The target is TsaB from Campylobacterales, a protein needed to make threonylcarbamoyladenosine, a modification found in certain tRNAs. The chain used here may be only one domain of it. Target sequence: MRSVDVVVVALSTPLLVGIYEEKQLIESIESSEQSSALLPKLFEELLQRYTIDSITYANGPGSFMAIKISYLFLATLEIVKGIQLFGAWAFAFNDASPIKAMGKLYFHPTPNGVVMAPLGSQQPKPFALPLSWESIAKRSDALPNYILPAV

The site lies on two helical stretches of this protein. One runs from Ser36 to Glu44 and includes Ala37, Pro40 and Lys41. The other runs from Met65 to Val80 and is mostly greasy, with Ile69, Leu72, Phe73, Ala75, Leu77 and Ile79 among its residues, though Lys68 adds a positive charge.

The binder is a small helical protein of 71 residues. Starting sequence: MSRKERQDALDRAEAAAIVAGLNEIAEEIKRNGGNTFDAESLMKIALGTDDPSKAARALRLIHKLMKEIVQ

Predicted complex (target, then binder):
Amino acid sequence: MRSVDVVVVALSTPLLVGIYEEKQLIESIESSEQSSALLPKLFEELLQRYTIDSITYANGPGSFMAIKISYLFLATLEIVKGIQLFGAWAFAFNDASPIKAMGKLYFHPTPNGVVMAPLGSQQPKPFALPLSWESIAKRSDALPNYILPAV
Amino acid sequence: MSRKERQDALDRAEAAAIVAGLNEIAEEIKRNGGNTFDAESLMKIALGTDDPSKAARALRLIHKLMKEIVQ
């Protein structure tokens, strides 16, 4: 059975799942349905086709509820299946553009972390899966990162 | 009964108790109309292992996070 690494970006609709073989994207899945219903069904199908060596998921910043739901499902798989789970910064998936936070505020990346501020001149970009698995900075600490504003 | 068999029995008993509590939490979430959450799918995954220690660990995690969602 082919070995792959999987990347999950479930911060907003659509949900993105990328399948990487030999560190290159070979398949992408995009869905407008809710992650709590889709992730179990999707991973059941993936586990029939692939040996999953690791999962990387966008652990923040973003919607606290969306992050928690994806973490709950993926951490359950880590415990039960022994699949390594990594976290990745949400800005790795949208060219470091602003991410909607609450009200008129957005998360903005800075050299020292994340700040919440209104939109400036840089507009939000949709999330996308990079072609290279290695381009994603991954952290072994996969806990949800509920970023609080630095300032 | 061996130490392992005793520990497995304790883990299975803990898992069963947690499943009962999770069913109550799942109904609470549905009644409040908040999150569309599929607790049954998570419990199916946790109970799909034949390792009682992994099942109990997974169910404890699920229980903790679902209580936070209901709050």

Its second and third helices do the work. From helix 2, Phe37, Ser41, Leu42 and Ile45 face the target. From helix 3 come Lys54, Arg57, Ala58, Leu61, Ile62, Leu65, Glu68 and Ile69, with Thr49 reaching over from the loop between the helices. Everything below, structures and outcomes alike, is computed from predicted models of the interface; nothing has been measured. Each design is compared with the working design, the best one so far.

The first change is R57W, on binder helix 3. Predicted binding to the target is diminished by it. Arg57 lies against the target's Ile79, and Trp57 still does, so the contact itself survives. Size may be the trouble: Trp is a bulky, rigid side chain, and it may not fit comfortably here. The starting sequence remains the working design.

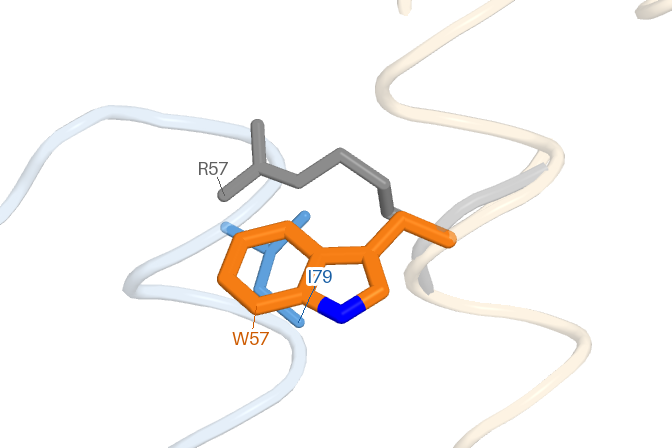
Close-up of R57W, with the old side chain in gray, the new one in orange and the target's Ile79 in blue. In every panel, a dashed line is a polar contact in that particular model; only those that persist from model to model count as bonds in the text.

Next comes K54Q, near the start of helix 3. Of the two, the working design is predicted to be the better binder of the target, and by a wide margin. Lys54 rests its long side chain against the target's Ile79. With Gln54 the model no longer settles on a trustworthy placement, so there are no new contacts to read. Gln is shorter and has no charge, and losing one or both of those features may be what hurts. Lys54 stays.

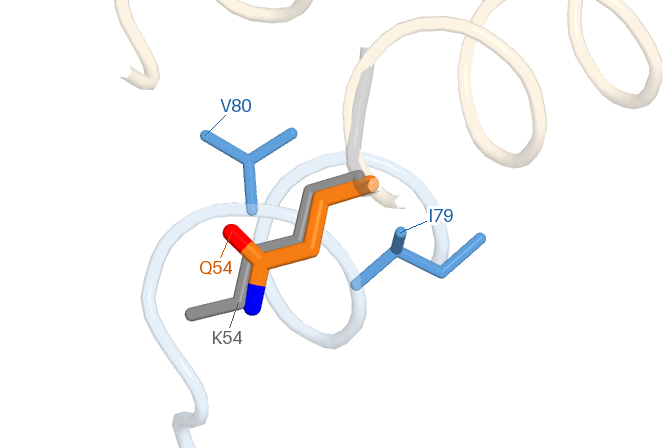
Close-up of K54Q beside the target's Ile79 and Val80.

L42R moves to the middle of helix 2. The expected effect on affinity is strongly detrimental. Leu42 sits against the target's Leu72 and Phe73, in a thoroughly greasy neighborhood. Arg42 brings a positive charge into it, and the predicted complex loses its definition. The likely reason is that a charged group is costly to bury among hydrophobic side chains. The working design keeps Leu42.

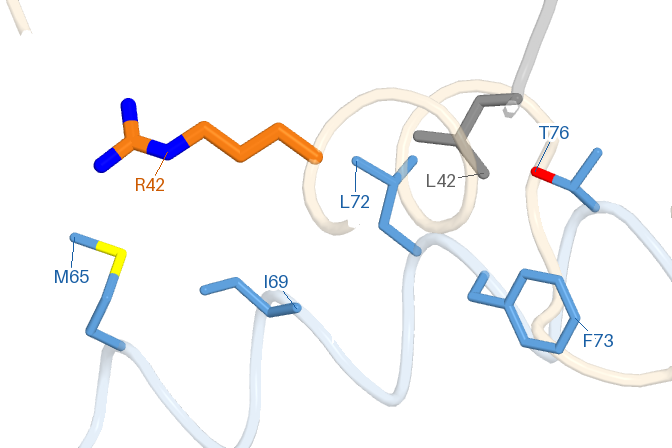
Close-up of L42R, laid onto the earlier design's pose, near the target's Met65, Ile69, Leu72, Phe73 and Thr76.

A58L/I62F enlarges two neighboring helix 3 side chains at once. Under this pair, the predicted affinity of the binder moves sharply downward. In the working design, Ala58 touches the target's Ile79 and Ile62 touches Leu72. Neither replacement has a dependable position in the model. Both changes add bulk to a close-packed face, so crowding is a reasonable suspicion, but this design can't say which of the two does the damage. Neither is carried forward.

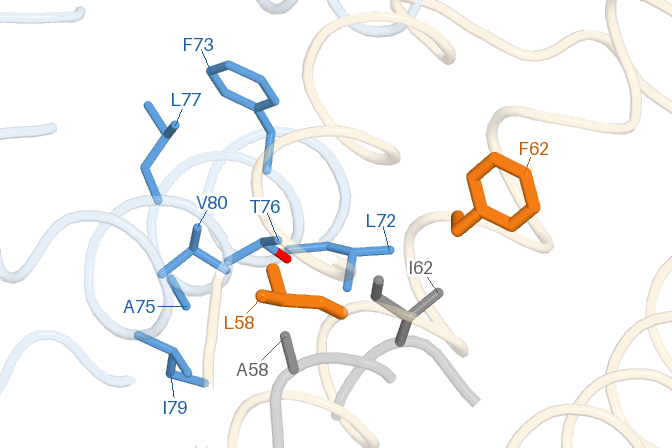
Close-up of A58L/I62F, laid onto the earlier design's pose, near the target's Leu72, Phe73, Ala75, Thr76, Leu77, Ile79 and Val80.

I62Y tests position 62 by itself. In terms of binding the target, it presumably makes the binder far inferior to the working design. Ile62 packs against the target's Leu72, while Tyr62 leaves the model without a reliable interface. Tyr is larger than Ile and carries a polar hydroxyl, and either property could be unwelcome in a greasy contact. Ile62 is retained.

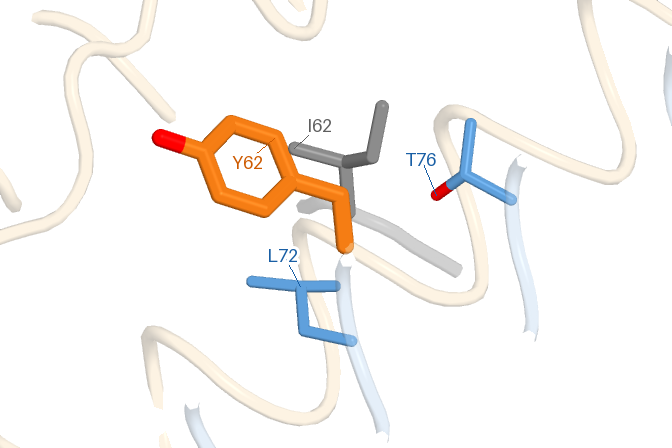
Close-up of I62Y near the target's Leu72 and Thr76.

I62V examines the same position from the other direction, trimming the side chain slightly. Predicted binding is greatly diminished by this too. Val is as greasy as Ile and only one carbon smaller, yet the contact with the target's Leu72 can no longer be placed with confidence. Taken with the Tyr result, this suggests that position 62 is sensitive to size in both directions. The size of the drop is still surprising for so small a change, and the contacts don't account for it. Ile62 stays again.

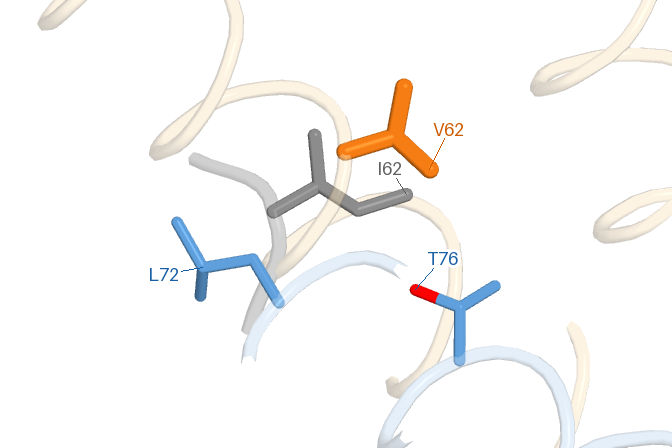
Close-up of I62V near the target's Leu72 and Thr76.

F37M/K54Q pairs a new change on helix 2 with one already seen on helix 3. Of the two, the working design is again predicted to be much the better binder. Phe37 lies against the target's Ile69 and Leu72, and Lys54 against Ile79; neither replacement finds a credible position. Since K54Q alone is predicted to be just as clearly harmful, it could explain the whole result. What Met does at position 37 remains unknown. Both changes are dropped.

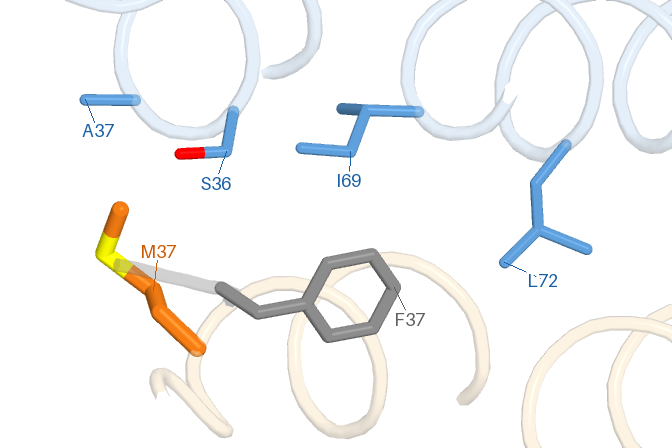
Close-up of F37M near the target's Ser36, Ala37, Ile69 and Leu72.

A39L swaps a small side chain on helix 2 for a larger greasy one. The expected effect on affinity is beneficial. Oddly, neither Ala39 nor Leu39 has a lasting contact with the target. What does change is elsewhere: the binder's Met66, on helix 3, now packs against the target's Leu72. Leu39 may act indirectly, through the binder's own packing, but the contacts don't prove it. A39L is carried forward, so the working design now has Leu39.

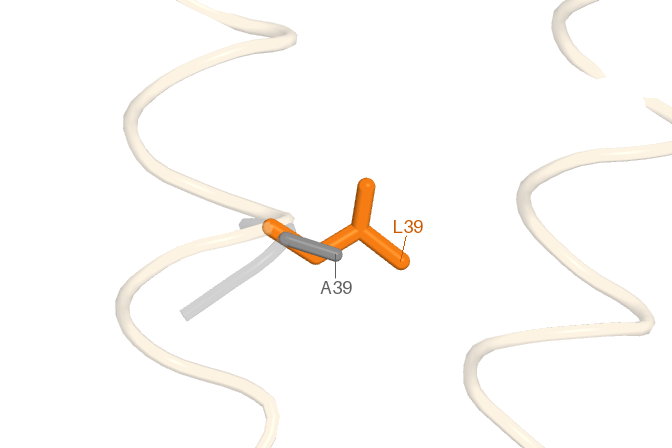
Close-up of A39L, where no target residue is close enough to be drawn.

K54R returns to the start of helix 3, exchanging one positively charged side chain for another. Under this change, predicted affinity hardly moves. In the current model Lys54 makes only light contact with the target's Ile79 and Val80. Arg54 packs against both more fully, and its side chain adds a hydrogen bond to the backbone of Val80. Those extra contacts bring no predicted gain. Still, Arg is tolerated where Gln was not, which fits the idea that a long, positively charged side chain suits this spot. The working design keeps Lys54.

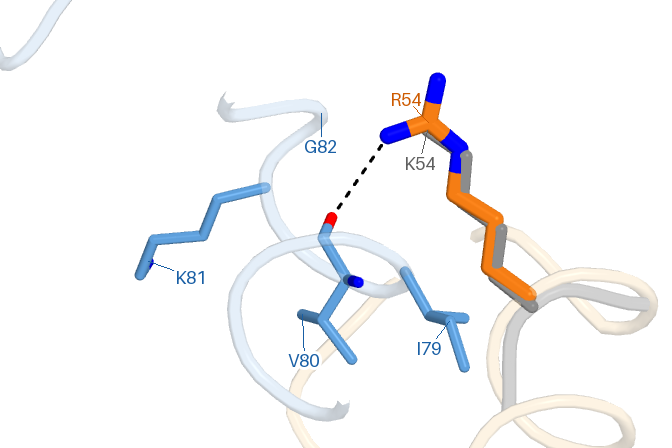
Close-up of K54R near the target's Ile79, Val80, Lys81 and Gly82.

F37Y/A58V changes one residue on each helix. In terms of binding the target, the pair presumably makes the binder far inferior to the working design. Phe37 packs against the target's Lys41, and Tyr37 keeps no steady contact. Val58 does hold on to Ile79 and even adds Thr76, while the binder's Leu61 gains Leu72. Against that, Ile45 loses its contact with the target's Leu77. Extra bulk at position 58 may push the helices slightly out of place, but the two changes can't be separated here. Both are set aside.

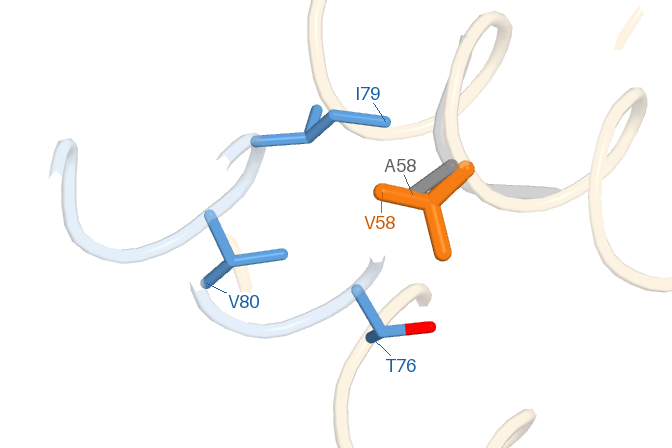
Close-up of A58V near the target's Thr76, Ile79 and Val80.

D38S/E68D replaces an acidic residue on helix 2 with a small neutral one, and shortens another acid on helix 3. Predicted binding to the target is greatly enhanced by the pair. Ser38 still packs against the target's Ser36, as Asp38 did. Asp68 keeps the salt bridge that Glu68 makes with the target's Lys68, and now packs against that residue as well. Elsewhere, Phe37 gains Ala37 and Pro40, and Leu61 gains Leu72. The keeping of a negative charge opposite Lys68 makes chemical sense, but the credit can't be divided between the two changes. Both enter the working design.

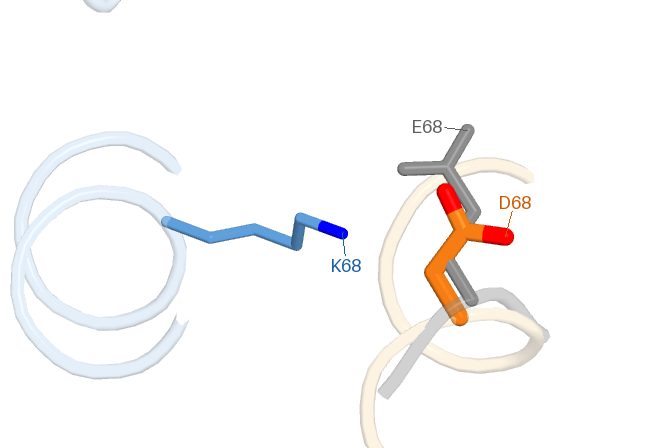
Close-up of E68D beside the target's Lys68.

S38F puts a large aromatic ring where the small Ser has just arrived. Of the two, the variant is predicted to be the better binder. Ser38 touches only the target's Ser36. Phe38 keeps that contact and adds Pro40, Ile69 and Phe73, at the cost of one contact between the binder's Ile69 and the target's Ile69. A broad greasy ring probably covers this hydrophobic patch better than a small polar side chain can. Phe38 joins the working design.

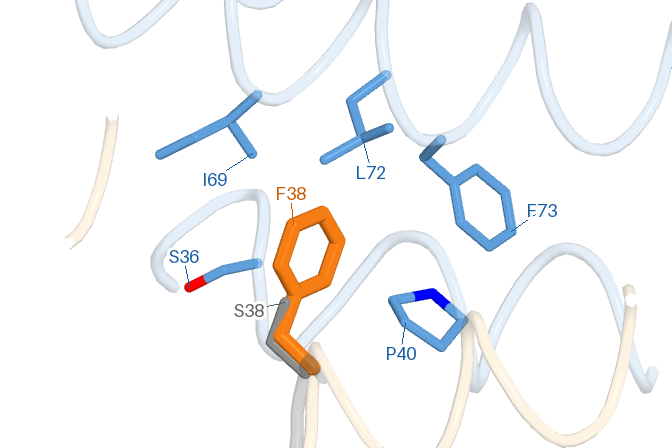
Close-up of S38F near the target's Ser36, Pro40, Ile69, Leu72 and Phe73.

F37Y/F38H alters both neighboring aromatics on helix 2. The expected effect on affinity is detrimental. Tyr37 keeps all the contacts of Phe37, with the target's Ala37, Pro40 and Lys41. His38 is different: it retains Ser36 but gives up Pro40, Ile69 and Phe73. The smaller, more polar ring seems the likelier culprit, though this pair alone doesn't settle the matter. The working design keeps both Phe residues.

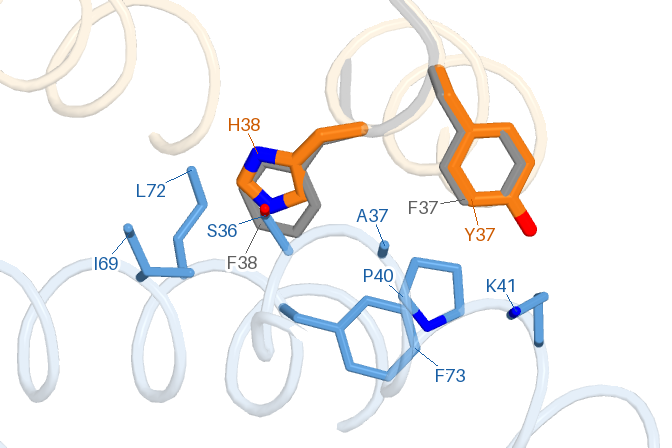
Close-up of F37Y/F38H near the target's Ser36, Ala37, Pro40, Lys41, Ile69, Leu72 and Phe73.

F37Y on its own helps with that question. Under this change, the predicted affinity stays about where it was. Tyr37 still packs against the target's Ala37 and Pro40, losing only the contact with Lys41. Tyr is essentially Phe with a hydroxyl added, and the aromatic ring may be what counts here. The result also shifts suspicion for the previous pair toward F38H. With no gain to bank, Phe37 remains.

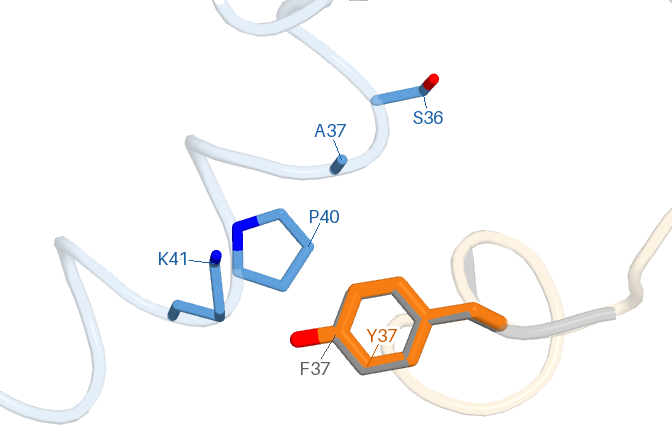
Close-up of F37Y near the target's Ser36, Ala37, Pro40 and Lys41.

S41M lengthens a small polar side chain on helix 2 into a flexible greasy one. In terms of binding the target, it presumably leaves the binder on par with the working design. Ser41 and Met41 both pack against the target's Pro40 and nothing else. Because the extra length reaches no new partner, there is little reason to expect a benefit. Ser41 stays.

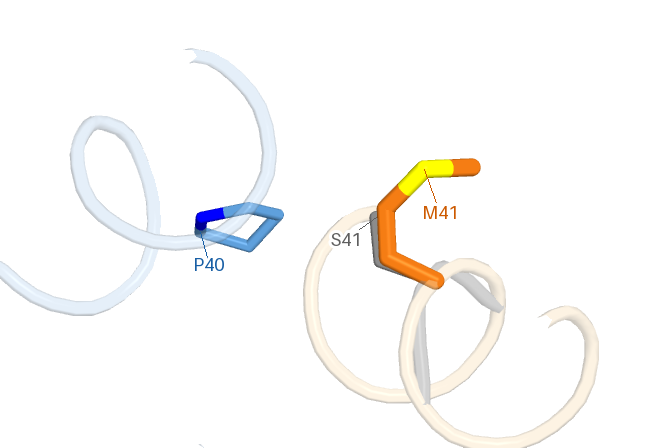
Close-up of S41M beside the target's Pro40.

R57L revisits the position where Trp was tried. Predicted binding is essentially unaffected by it. Leu57 packs against the target's Ile79, just as Arg57 does. So the positive charge doesn't appear to be essential here, and the trouble with Trp looks more like a matter of bulk or shape. The working design keeps Arg57.

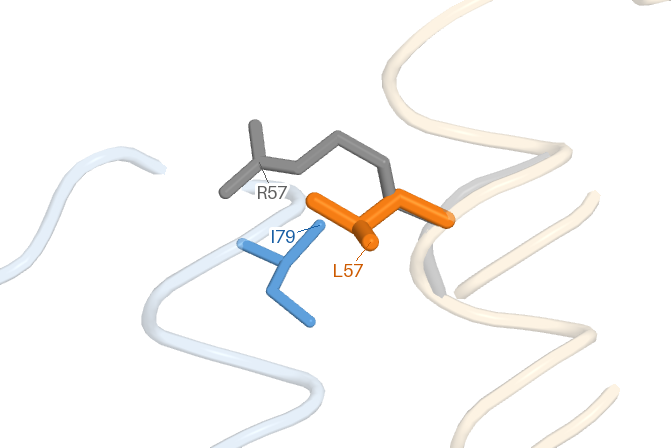
Close-up of R57L beside the target's Ile79.

I69L makes a subtle swap near the end of helix 3, between two greasy side chains of equal size. Of the two, neither is predicted to be clearly the better binder. Ile69 packs against the target's Met65; Leu69 holds that contact and adds Lys68 and Ile69. Meanwhile the binder's Asp68 loses its packing against the target's Lys68. The gains and the loss may roughly cancel. Ile69 is kept.

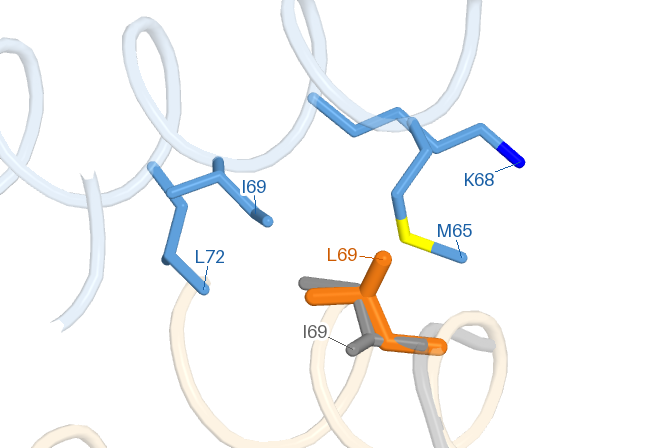
Close-up of I69L near the target's Met65, Lys68, Ile69 and Leu72.

The best design overall is therefore the starting sequence with D38F, A39L and E68D, and it is predicted to bind far better than the start. Final sequence: MSRKERQDALDRAEAAAIVAGLNEIAEEIKRNGGNTFFLESLMKIALGTDDPSKAARALRLIHKLMKDIVQ

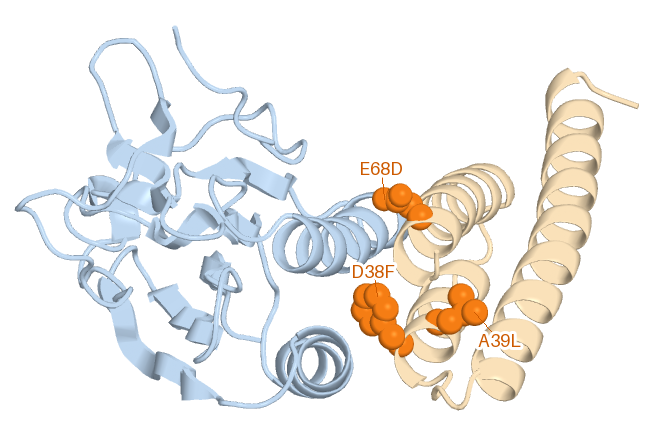
The whole final complex, with the target in pale blue, the binder in pale orange and the side chains that differ from the start shown as orange spheres.

What does this target want from a binder? The predictions favor a greasy, well-fitted surface with charges kept to its edges. On helix 2, position 38 favors a large aromatic such as Phe, which can cover Pro40, Ile69 and Phe73 of the target; Ser does less well, and His probably does too. Position 37 accepts Phe or Tyr. Position 42 should stay greasy, since Arg is strongly disfavored. Position 41 is tolerant, with Ser and Met about equal, and Leu39 helps for reasons the contacts leave open.

On helix 3, Ile62 is best left alone: both Tyr and Val are predicted to cost a great deal. Ala58 is probably best kept small, although its larger replacements were only tried alongside other changes. Position 54 favors a long, positively charged side chain, Lys or Arg, and not Gln. Position 57 takes Arg or Leu but not Trp, and position 69 takes Ile or Leu. At position 68, an acid can pair with the target's Lys68; Asp does this in the best design, though its own share of the gain is unproven.

The broader lesson is that more contacts don't guarantee a better prediction. K54R and I69L both gain some and come out level, while A39L improves the design without touching the target at all.